# Mutating a minibinder against a bacterial isochorismatase hydrolase

The starting design was a 70-residue minibinder that lay against a bacterial isochorismatase hydrolase using its second and third helices. On binder helix 2, Trp36, Phe37 and Ile40 covered a patch including target Leu22, Leu60 and Phe82. Helix 3 gathered around target Tyr56, Lys58 and Leu80.

Target sequence: MGKFFLDKTNAALVIIDIQDRLAAAMKVKNEVIKNCLHLIELSKMLNIPIVVTEQYPKGLGRTLVEIKEQLPVYQPIEKLTFSCCEEPNFLNEIKKLDKMSIILTGMETHICVLQTCIGLLREGFNVHIVRDAVCSRAKENWKTGIEFMRDAGAAITCTETVLFQLLKVAGTEEFKAISKKIK

Starting binder: GDDDDDDDEDEETTAEIERIAVEASGSGRIAAQALWFFLIMEVADGVDRLSVDEFRAFLDEFLDDYRARR

The two are predicted to dock like this:
């Protein structure tokens, strides 16, 4: 199976650090939130596991309420590191899921997302970076992060591409529900 | 007026904050984390620059939390 193909049986969604104070520093947070909500909804419909991280929530706050309310269960993995892969609880959780393809979202693109992407690639995972579900305080840093991750071997994708790769066929109830929300 | 004509003072404050972070933490990695958190707090709070005293207070609490996690 190619590293660029997503399958509902072999994928996990990771939401990195979409927290009150960090999101408040982002100029494009509303678009990222909207796209993450679409990905969460499809993941619940298809039984795709969702892992959420929070960096230093004492200082940066908790996962945004809009996202937290849509999670099937709210059990964020807390970390002090930029890379999620340097937090043992994160690597243990990801490995227990037994999924080869990791869909990455969150913030900041060029720091926590980038360093986590590199760590996951080194662990042998296929990584899909949803370019319109990641953000940075500055657009040039977002652009640099995207280019770096592409050069490192991650698939650079977008929310709509992920949704339709996972859905595969038109006409299902899942397809109809998602299509109404993204048009 | 938001042309910031006190850039030299901001650079000196930033340099002092960076020196304090490295010195107190004893680790470049931990210093980078503290500096990033403080930067995010400045942006989220809508301020141009928090003071060196505010950074010291934050840093003390952060390092206590960091050490307690171990």
């Amino acid at each position: 199976m190619g590293k660029f193909f997503l399958d509902k049986t072999n994928a996990a969604l990771v939401i990195i650090d979409i927290q009150d104070r960090l999101a408040a520093a982002m100029k494009v947070k509303n678009e990222v939130i909207k796209n993450c909500l679409h990905l969460i909804e499809l993941s619940k419909m298809l039984n795709i596991p969702i892992v959420v991280t929070e960096q230093y929530p004492k200082g940066l706050g908790r996962t945004l309420v809009e996202i937290k309310e849509q999670l099937p269960v709210y059990q964020p993995i807390e970390k002090l590191t930029f890379s999620c892969c340097e937090e043992p609880n994160f690597l243990n959780e990801i490995k227990k899921l037994d999924k080869m393809s990791i869909i990455l979202t969150g913030m900041e693109t060029h720091i926590c997302v980038l360093q986590t992407c590199i760590g996951l690639l080194r662990e042998g995972f296929n990584v899909h970076i949803v370019r319109d579900a990641v953000c940075s305080r500055a657009k040039e840093n977002w652009k640099t992060g995207i280019e770096f991750m592409r050069d490192a071997g991650a698939a650079i994708t977008c929310t709509e591409t992920v949704l339709f790769q996972l859905l595969k066929v038109a006409g299902t109830e899942e397809f109809k529900a998602i299509s109404k929300k993204i048009k | 007026g938001d042309d910031d004509d006190d850039d030299d003072e901001d650079e000196e404050t930033t340099a002092e904050i960076e020196r304090i972070a490295v010195e107190a933490s004893g680790s470049g990695r931990i210093a980078a984390q503290a500096l990033w958190f403080f930067l995010i707090m400045e942006v989220a709070d809508g301020v141009d620059r928090l003071s060196v005293d505010e950074f010291r207070a934050f840093l003390d609490e952060f390092l206590d939390d960091y050490r307690a996690r171990r």

All structures and binding changes here were computed, and none was checked by experiment. Mutations are always in the binder, and each trial was compared with the best design so far, called the reference.

## Arg29 to Lys, Asp45 to Glu

Arg29 formed a salt bridge with target Glu86, and Asp45 with target Arg21. The predicted effect of these mutations on binding was essentially nil, so the reference stayed. Lys29 kept its bridge while Glu45 only grazed Arg21, suggesting that the latter pairing contributed little.

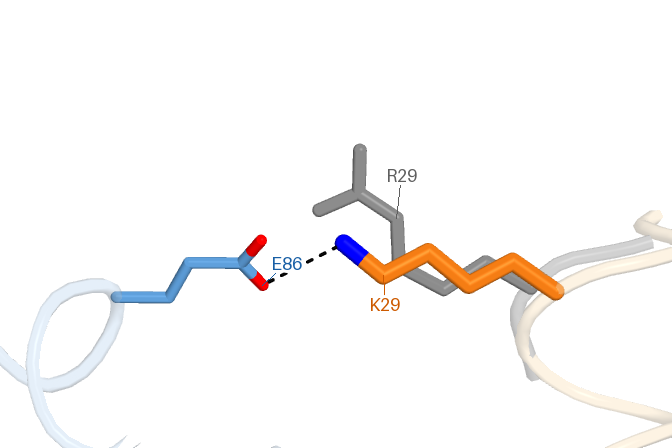
Arg29 to Lys beside target Glu86, with the old side chain gray, the new one orange and target residues blue. These views use one predicted model apiece and draw its polar contacts as dashes; the text goes by what most predictions agree on, which may be fewer bonds.

## Ile40 to Leu, Phe58 to Leu, Phe62 to Leu

Ile40 touched target Leu22, Leu60 and Arg137, and both phenylalanines lay against target Tyr56. The variant was predicted to bind worse and was dropped. It could not be placed reliably, so lost aromatic packing is only a possible explanation.

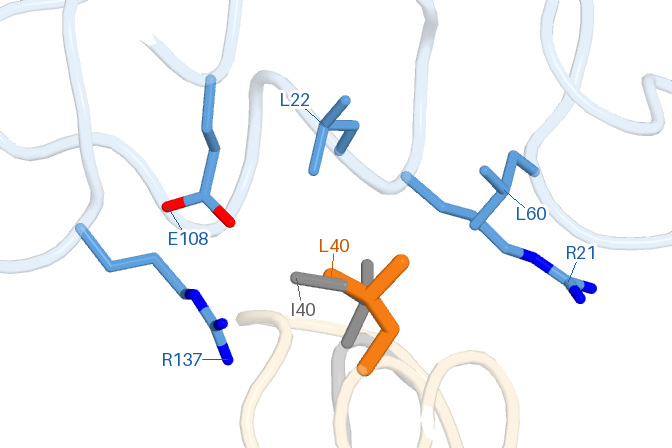
Ile40 to Leu near target Leu22, Leu60 and Arg137.

## Ala32 to Lys, Gln33 to Glu, Ile40 to Ser

Ala32 grazed target Phe82, Gln33 packed against it and hydrogen-bonded to the target's Leu80 backbone, and Ile40 covered the leucine patch. Modelling suggested that this combination hindered recognition. No trustworthy pose emerged, but adding charge and removing hydrophobic surface plausibly suited this nonpolar region poorly.

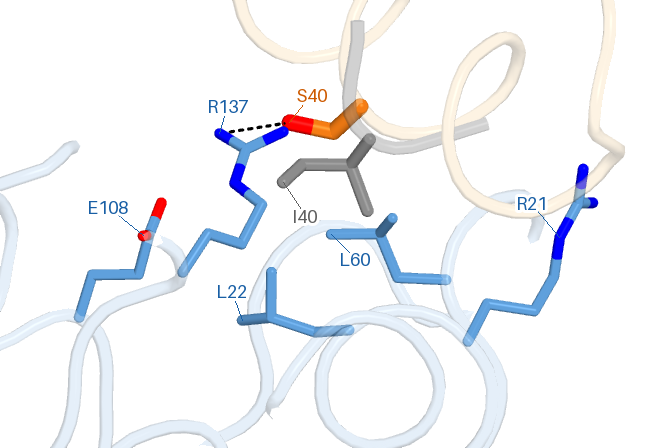
Ile40 to Ser near target Leu22, Leu60 and Arg137.

## Glu61 to Asp, Arg69 to His

Glu61 paired with target Lys58, while Arg69 reached target Glu87, Leu80 and the Glu78 backbone. Binding was predicted to be about unchanged, and the reference stood. Asp61 fell short of a salt bridge, but His69 still touched Leu80 and hydrogen-bonded to Glu87. These charge pairs appeared negotiable.

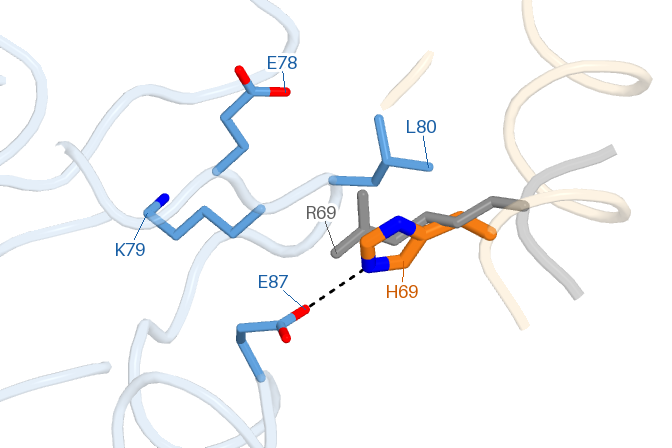
Arg69 to His with target Glu78, Leu80 and Glu87.

## Gln33 to Arg, Ala44 to Lys, Phe58 to Tyr

The original residues contacted target Leu80 and Phe82, Arg21, and Tyr56, respectively. The variant bound worse in the prediction and was discarded. Lys44 might have repelled Arg21, but without a dependable pose the cause remained open.

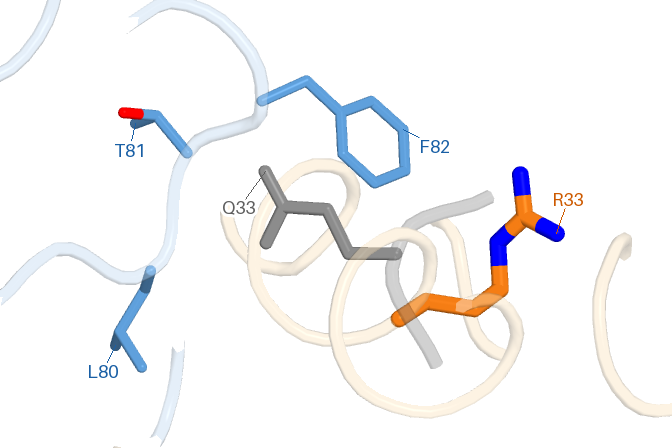
Gln33 to Arg, overlaid on the earlier design's pose, near target Leu80, Thr81 and Phe82.

## Gln33 to Ile, Met41 to Ile, Val43 to Gln

Gln33 sat by target Leu80 and Phe82, Met41 on target Arg21, and Val43 on target Ala25. Together, these mutations greatly improved predicted binding, and all three entered the new reference.

Ile33 gave up the hydrogen bond but stayed on Phe82, Ile41 stayed on Arg21, and Gln43 made only glancing contacts. Binder Ile40 gained target Ala25, Ala44 moved to target Ala24, and Asp45 traded its salt bridge for a backbone hydrogen bond with Ala24. Hydrophobic packing on Phe82 or this reseating of the helix may have helped, though no mutation can be credited alone.

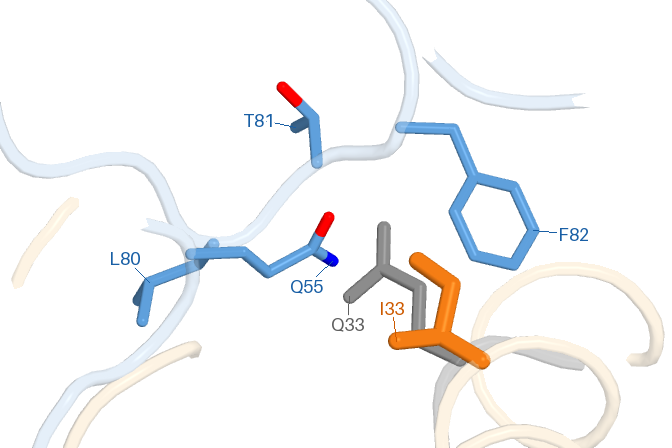
Gln33 to Ile near target Leu80, Thr81 and Phe82.

## Asp7 to Glu, Ala34 to Gly, Gln43 to Glu

Asp7 and Ala34 had no lasting target contacts, and Gln43 brushed target Ala24, Ala25 and Arg137. This set made the binder a weaker predicted partner and was not kept. Glu43 packed on Ala25, and binder Asp45 switched back to target Arg21. The contacts gave no clear explanation, although glycine could have destabilized helix 2.

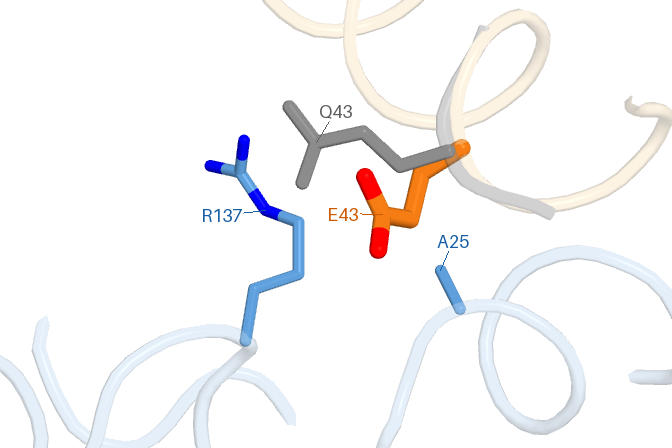
Gln43 to Glu beside target Ala25 and Arg137.

## Ala32 to Met, Phe58 to Ser

Ala32 skimmed target Phe82, and Phe58 rested on target Tyr56 and Gly59. The model suggested severely impaired recognition, so the reference held. Met32 added little contact, and Ser58 no longer reached the target. Losing the ring against Tyr56 was a likely contributor.

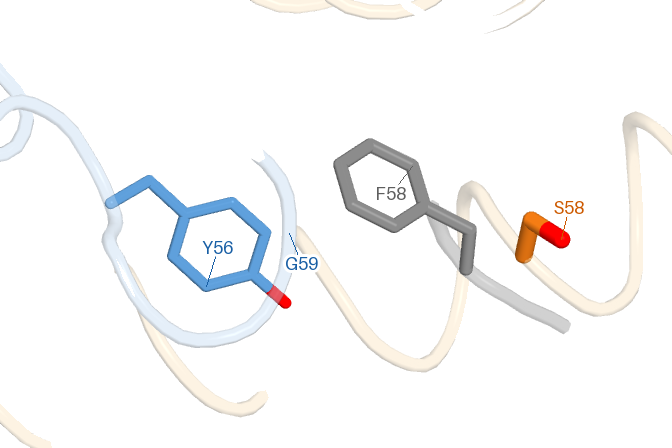
Phe58 to Ser near target Tyr56 and Gly59.

## Arg29 to Val, Phe62 to Leu

Arg29 bridged to target Glu86, and Phe62 packed on target Tyr56 and Leu80. Predicted binding stayed about level, and neither mutation was adopted. Val29 lost contact, while Leu62 kept Tyr56 and binder Ile33 picked up Leu80. Apparently neither the salt bridge nor this ring was essential.

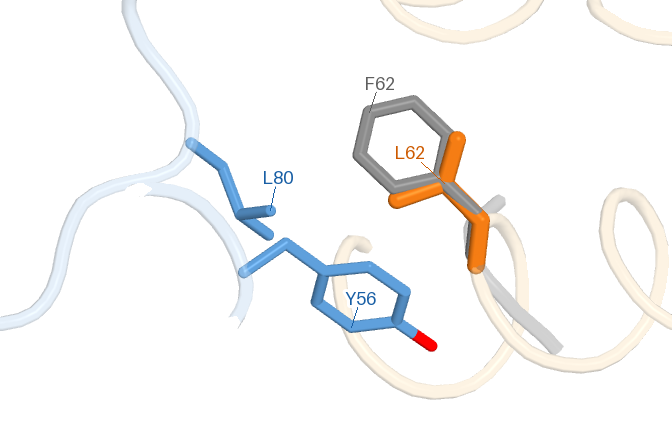
Phe62 to Leu near target Tyr56 and Leu80.

## Ile33 to Ser, Ala44 to Val

Ile33 leaned on target Phe82, and Ala44 on target Ala24. The variant was expected to bind far worse and was rejected. Its placement was uncertain, but serine may have left Phe82 uncovered, or branched valine may have crowded a close approach.

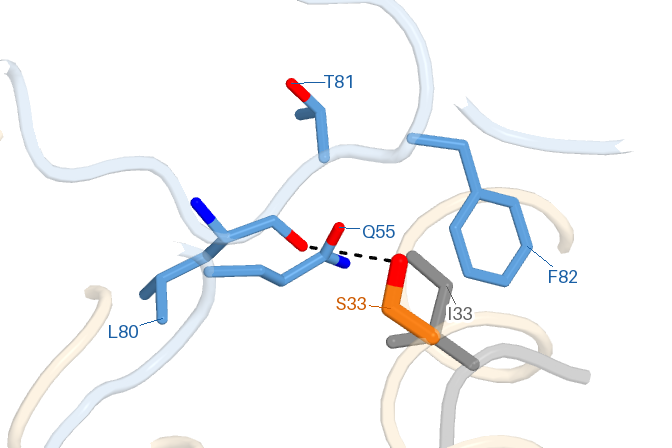
Ile33 to Ser near target Leu80, Thr81 and Phe82.

## Ala32 to Tyr, Trp36 to Met

Ala32 lay at the edge of target Phe82. Trp36 touched target Leu22, Gln55, Leu60, Phe82 and Ile111, and hydrogen-bonded to target Glu108. The pair sharply reduced predicted binding and was dropped. Tyr32 found no stable contact, and Met36 retained only Phe82. Methionine probably could not replace the indole's broad surface and hydrogen-bond donor.

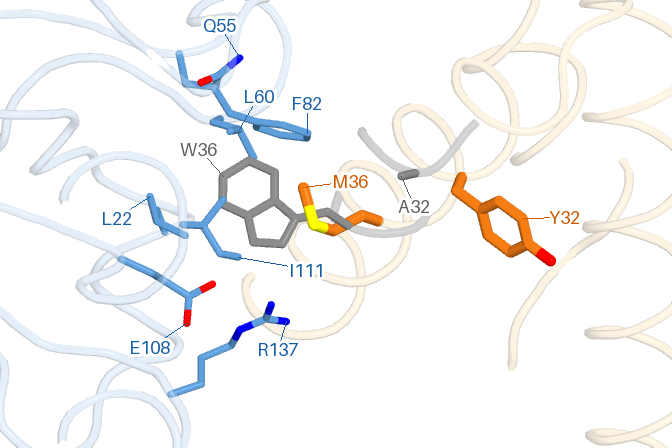
Trp36 to Met and Ala32 to Tyr with target Leu22, Phe82, Glu108 and Ile111.

## Trp36 to Tyr, Leu39 to Gly, Asp65 to Leu

Trp36 filled its pocket, Leu39 brushed target Arg137, and Asp65 made polar bonds to target Tyr56 and Lys58. The result was a poorer binder by prediction, leaving the reference in place. Tyr36 kept the Glu108 hydrogen bond but lost Leu22, Gln55 and Leu60. Leu65 packed on Tyr56 and Leu80 without the polar bonds, and Gly39 lost contact and may have loosened the helix. Any of these could have mattered.

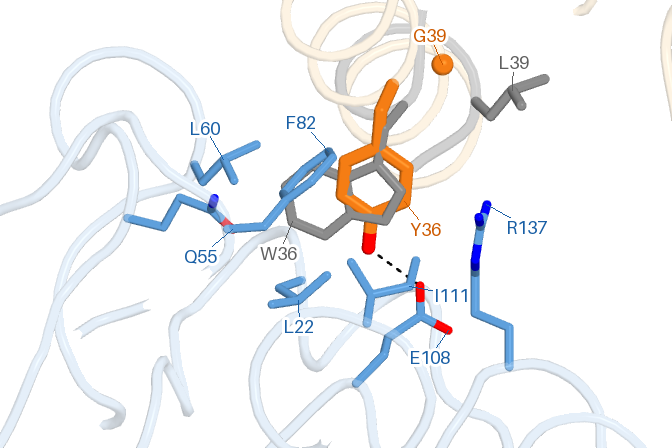
Trp36 to Tyr and Leu39 to Gly with target Leu22, Phe82, Glu108 and Arg137.

## Phe37 to Tyr, Ile40 to Val, Ile41 to Glu

Phe37 contacted target Gln55, Tyr56 and Leu60, Ile40 spanned target Leu22, Ala25, Leu60 and Arg137, and Ile41 touched target Arg21. Modelling indicated weaker recognition, so the set was left behind. Tyr37 hydrogen-bonded to Gln55 and Glu41 paired with Arg21, but Val40 lost Ala25 and Leu60. The new polar bonds perhaps failed to repay the cost of shedding water and losing packing.

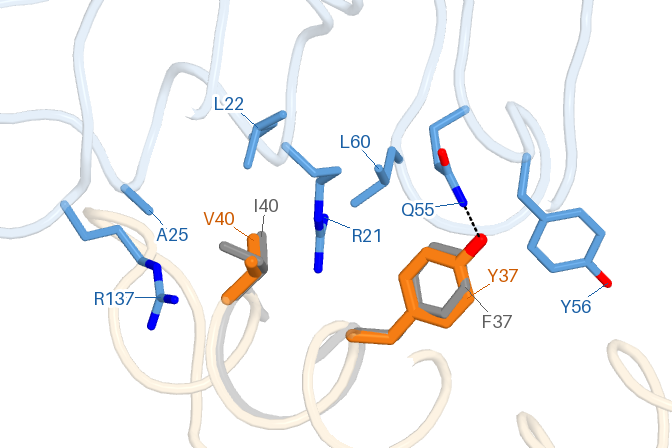
Ile40 to Val and Phe37 to Tyr with target Leu22, Gln55, Tyr56 and Leu60.

## Ala32 to Phe, Asp45 to Asn

Ala32 just reached target Phe82, and the Asp45 backbone bonded to target Ala24. Binding was predicted to weaken greatly, and both mutations were discarded. Phe32 packed on Phe82, but Asn45 lost contact, and binder Trp36 lost target Gln55, Leu60 and its hydrogen bond to Glu108. The added ring may have displaced the tryptophan.

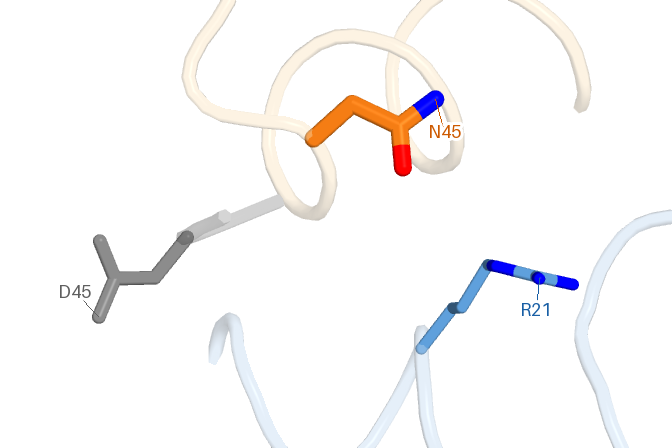
Asp45 to Asn near target Arg21, with the old binder overlaid on the new pose.

## Phe37 to Gln, Ile40 to Val

Phe37 lay on target Gln55, Tyr56 and Leu60, with Ile40 alongside on the leucine patch. This variant bound better in the model and became the reference.

Gln37 hydrogen-bonded to Gln55 and still packed on Tyr56. Val40 held Leu22, Leu60 and Arg137, while binder Ile41 gained target Gly59 and Leu60. Smaller side chains may have let Ile41 settle in. Since Val40 also appeared in an earlier losing variant, the difference from that trial lay in having Gln37 and Ile41 rather than Tyr37 and Glu41.

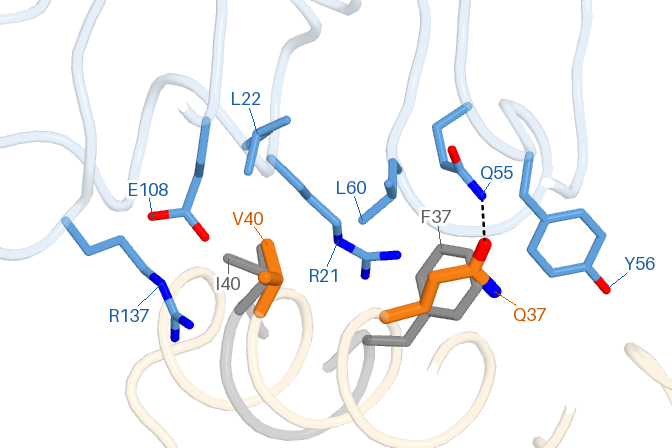
Ile40 to Val and Phe37 to Gln with target Leu22, Gln55, Tyr56 and Leu60.

## Phe58 to Leu, Tyr66 to Val

Phe58 packed against target Tyr56, and Tyr66 against target Leu80. Predicted binding fell steeply, so neither mutation was retained. Leu58 touched target Gly59 instead, Val66 hardly reached Leu80, and binder Arg69 lost its bond to the target's Glu78 backbone. Shrinking both aromatics probably undermined the seating of helix 3.

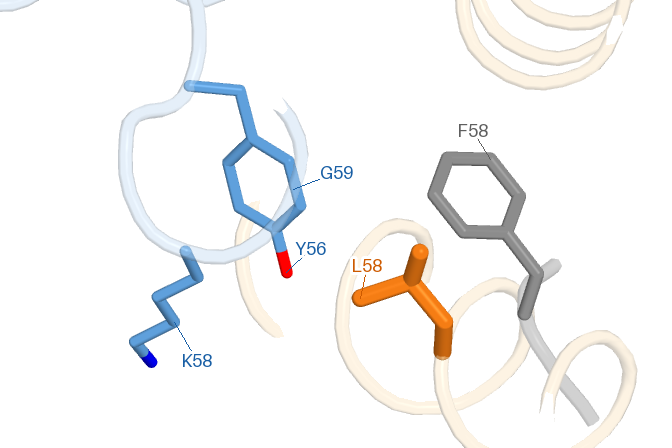
Phe58 to Leu near target Tyr56, Lys58 and Gly59.

## Ile17 to Met, Gln43 to Glu, Asp64 to Glu

Ile17 and Asp64 made no persistent target contact, while Gln43 now touched target Ala25 and hydrogen-bonded to target Arg137. These mutations improved predicted binding and were carried forward.

Met17 and Glu64 stayed off the target, and Glu43 formed a salt bridge with Arg137. That bridge is a plausible reason, though the other mutations may have acted through the fold. In its earlier, unfavorable trial, Glu43 had accompanied Gly34 and made no such bridge, so its value may depend on context.

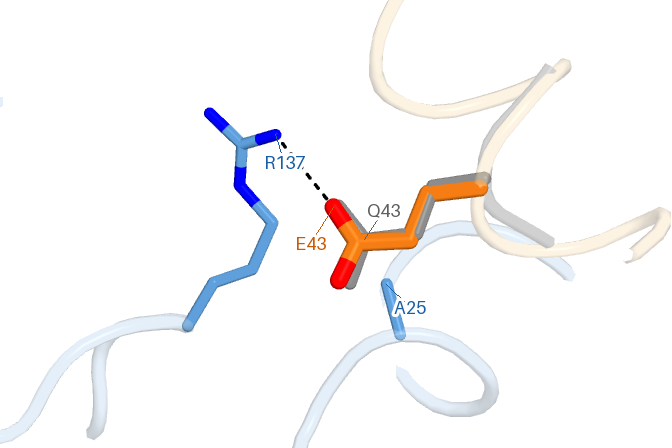
Gln43 to Glu beside target Ala25 and Arg137.

## The resulting design

The best design combined Met17, Ile33, Gln37, Val40, Ile41, Glu43 and Glu64. It was predicted to bind far better than the start, with a confidently modelled interface.

Final binder: GDDDDDDDEDEETTAEMERIAVEASGSGRIAAIALWQFLVIEEADGVDRLSVDEFRAFLDEFLEDYRARR

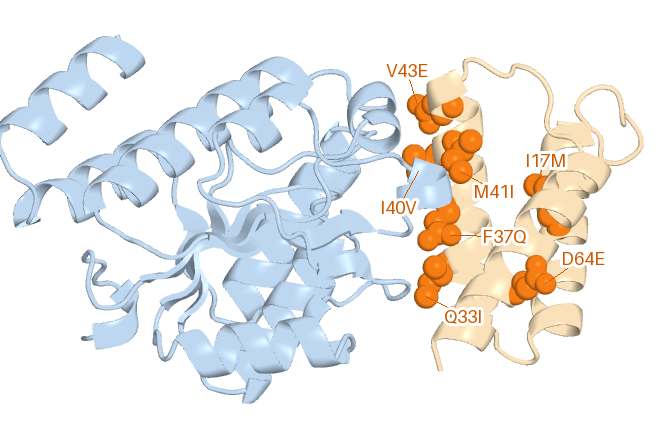
The final complex, with the target pale blue, the binder pale orange and side chains differing from the start as orange spheres.

## What this target wants

Mutations always came in groups, so preferences at single positions are inferences. The predictions favored binder Trp36, filling the pocket around target Leu22, Leu60, Phe82 and Ile111 while hydrogen-bonding to Glu108. They also favored Phe58 against target Tyr56, with Tyr66 on target Leu80. Every variant replacing Trp36 or Phe58 fared worse.

Around that core, the predictions favored compact hydrophobic residues at binder positions 33, 40 and 41, glutamine at 37 facing target Gln55, and glutamate at 43 when it could reach target Arg137. Binder Asp65 is worth keeping for its polar bonds to target Tyr56 and Lys58, whereas positions 29, 61, 62 and 69 tolerated the substitutions tried.

The predictions argued against enlarging binder Ala32 or Ala44, placing serine or a charge at 33, and putting glycine in helix 2. An extra salt bridge did not guarantee better predicted binding, so preserve the hydrophobic packing first.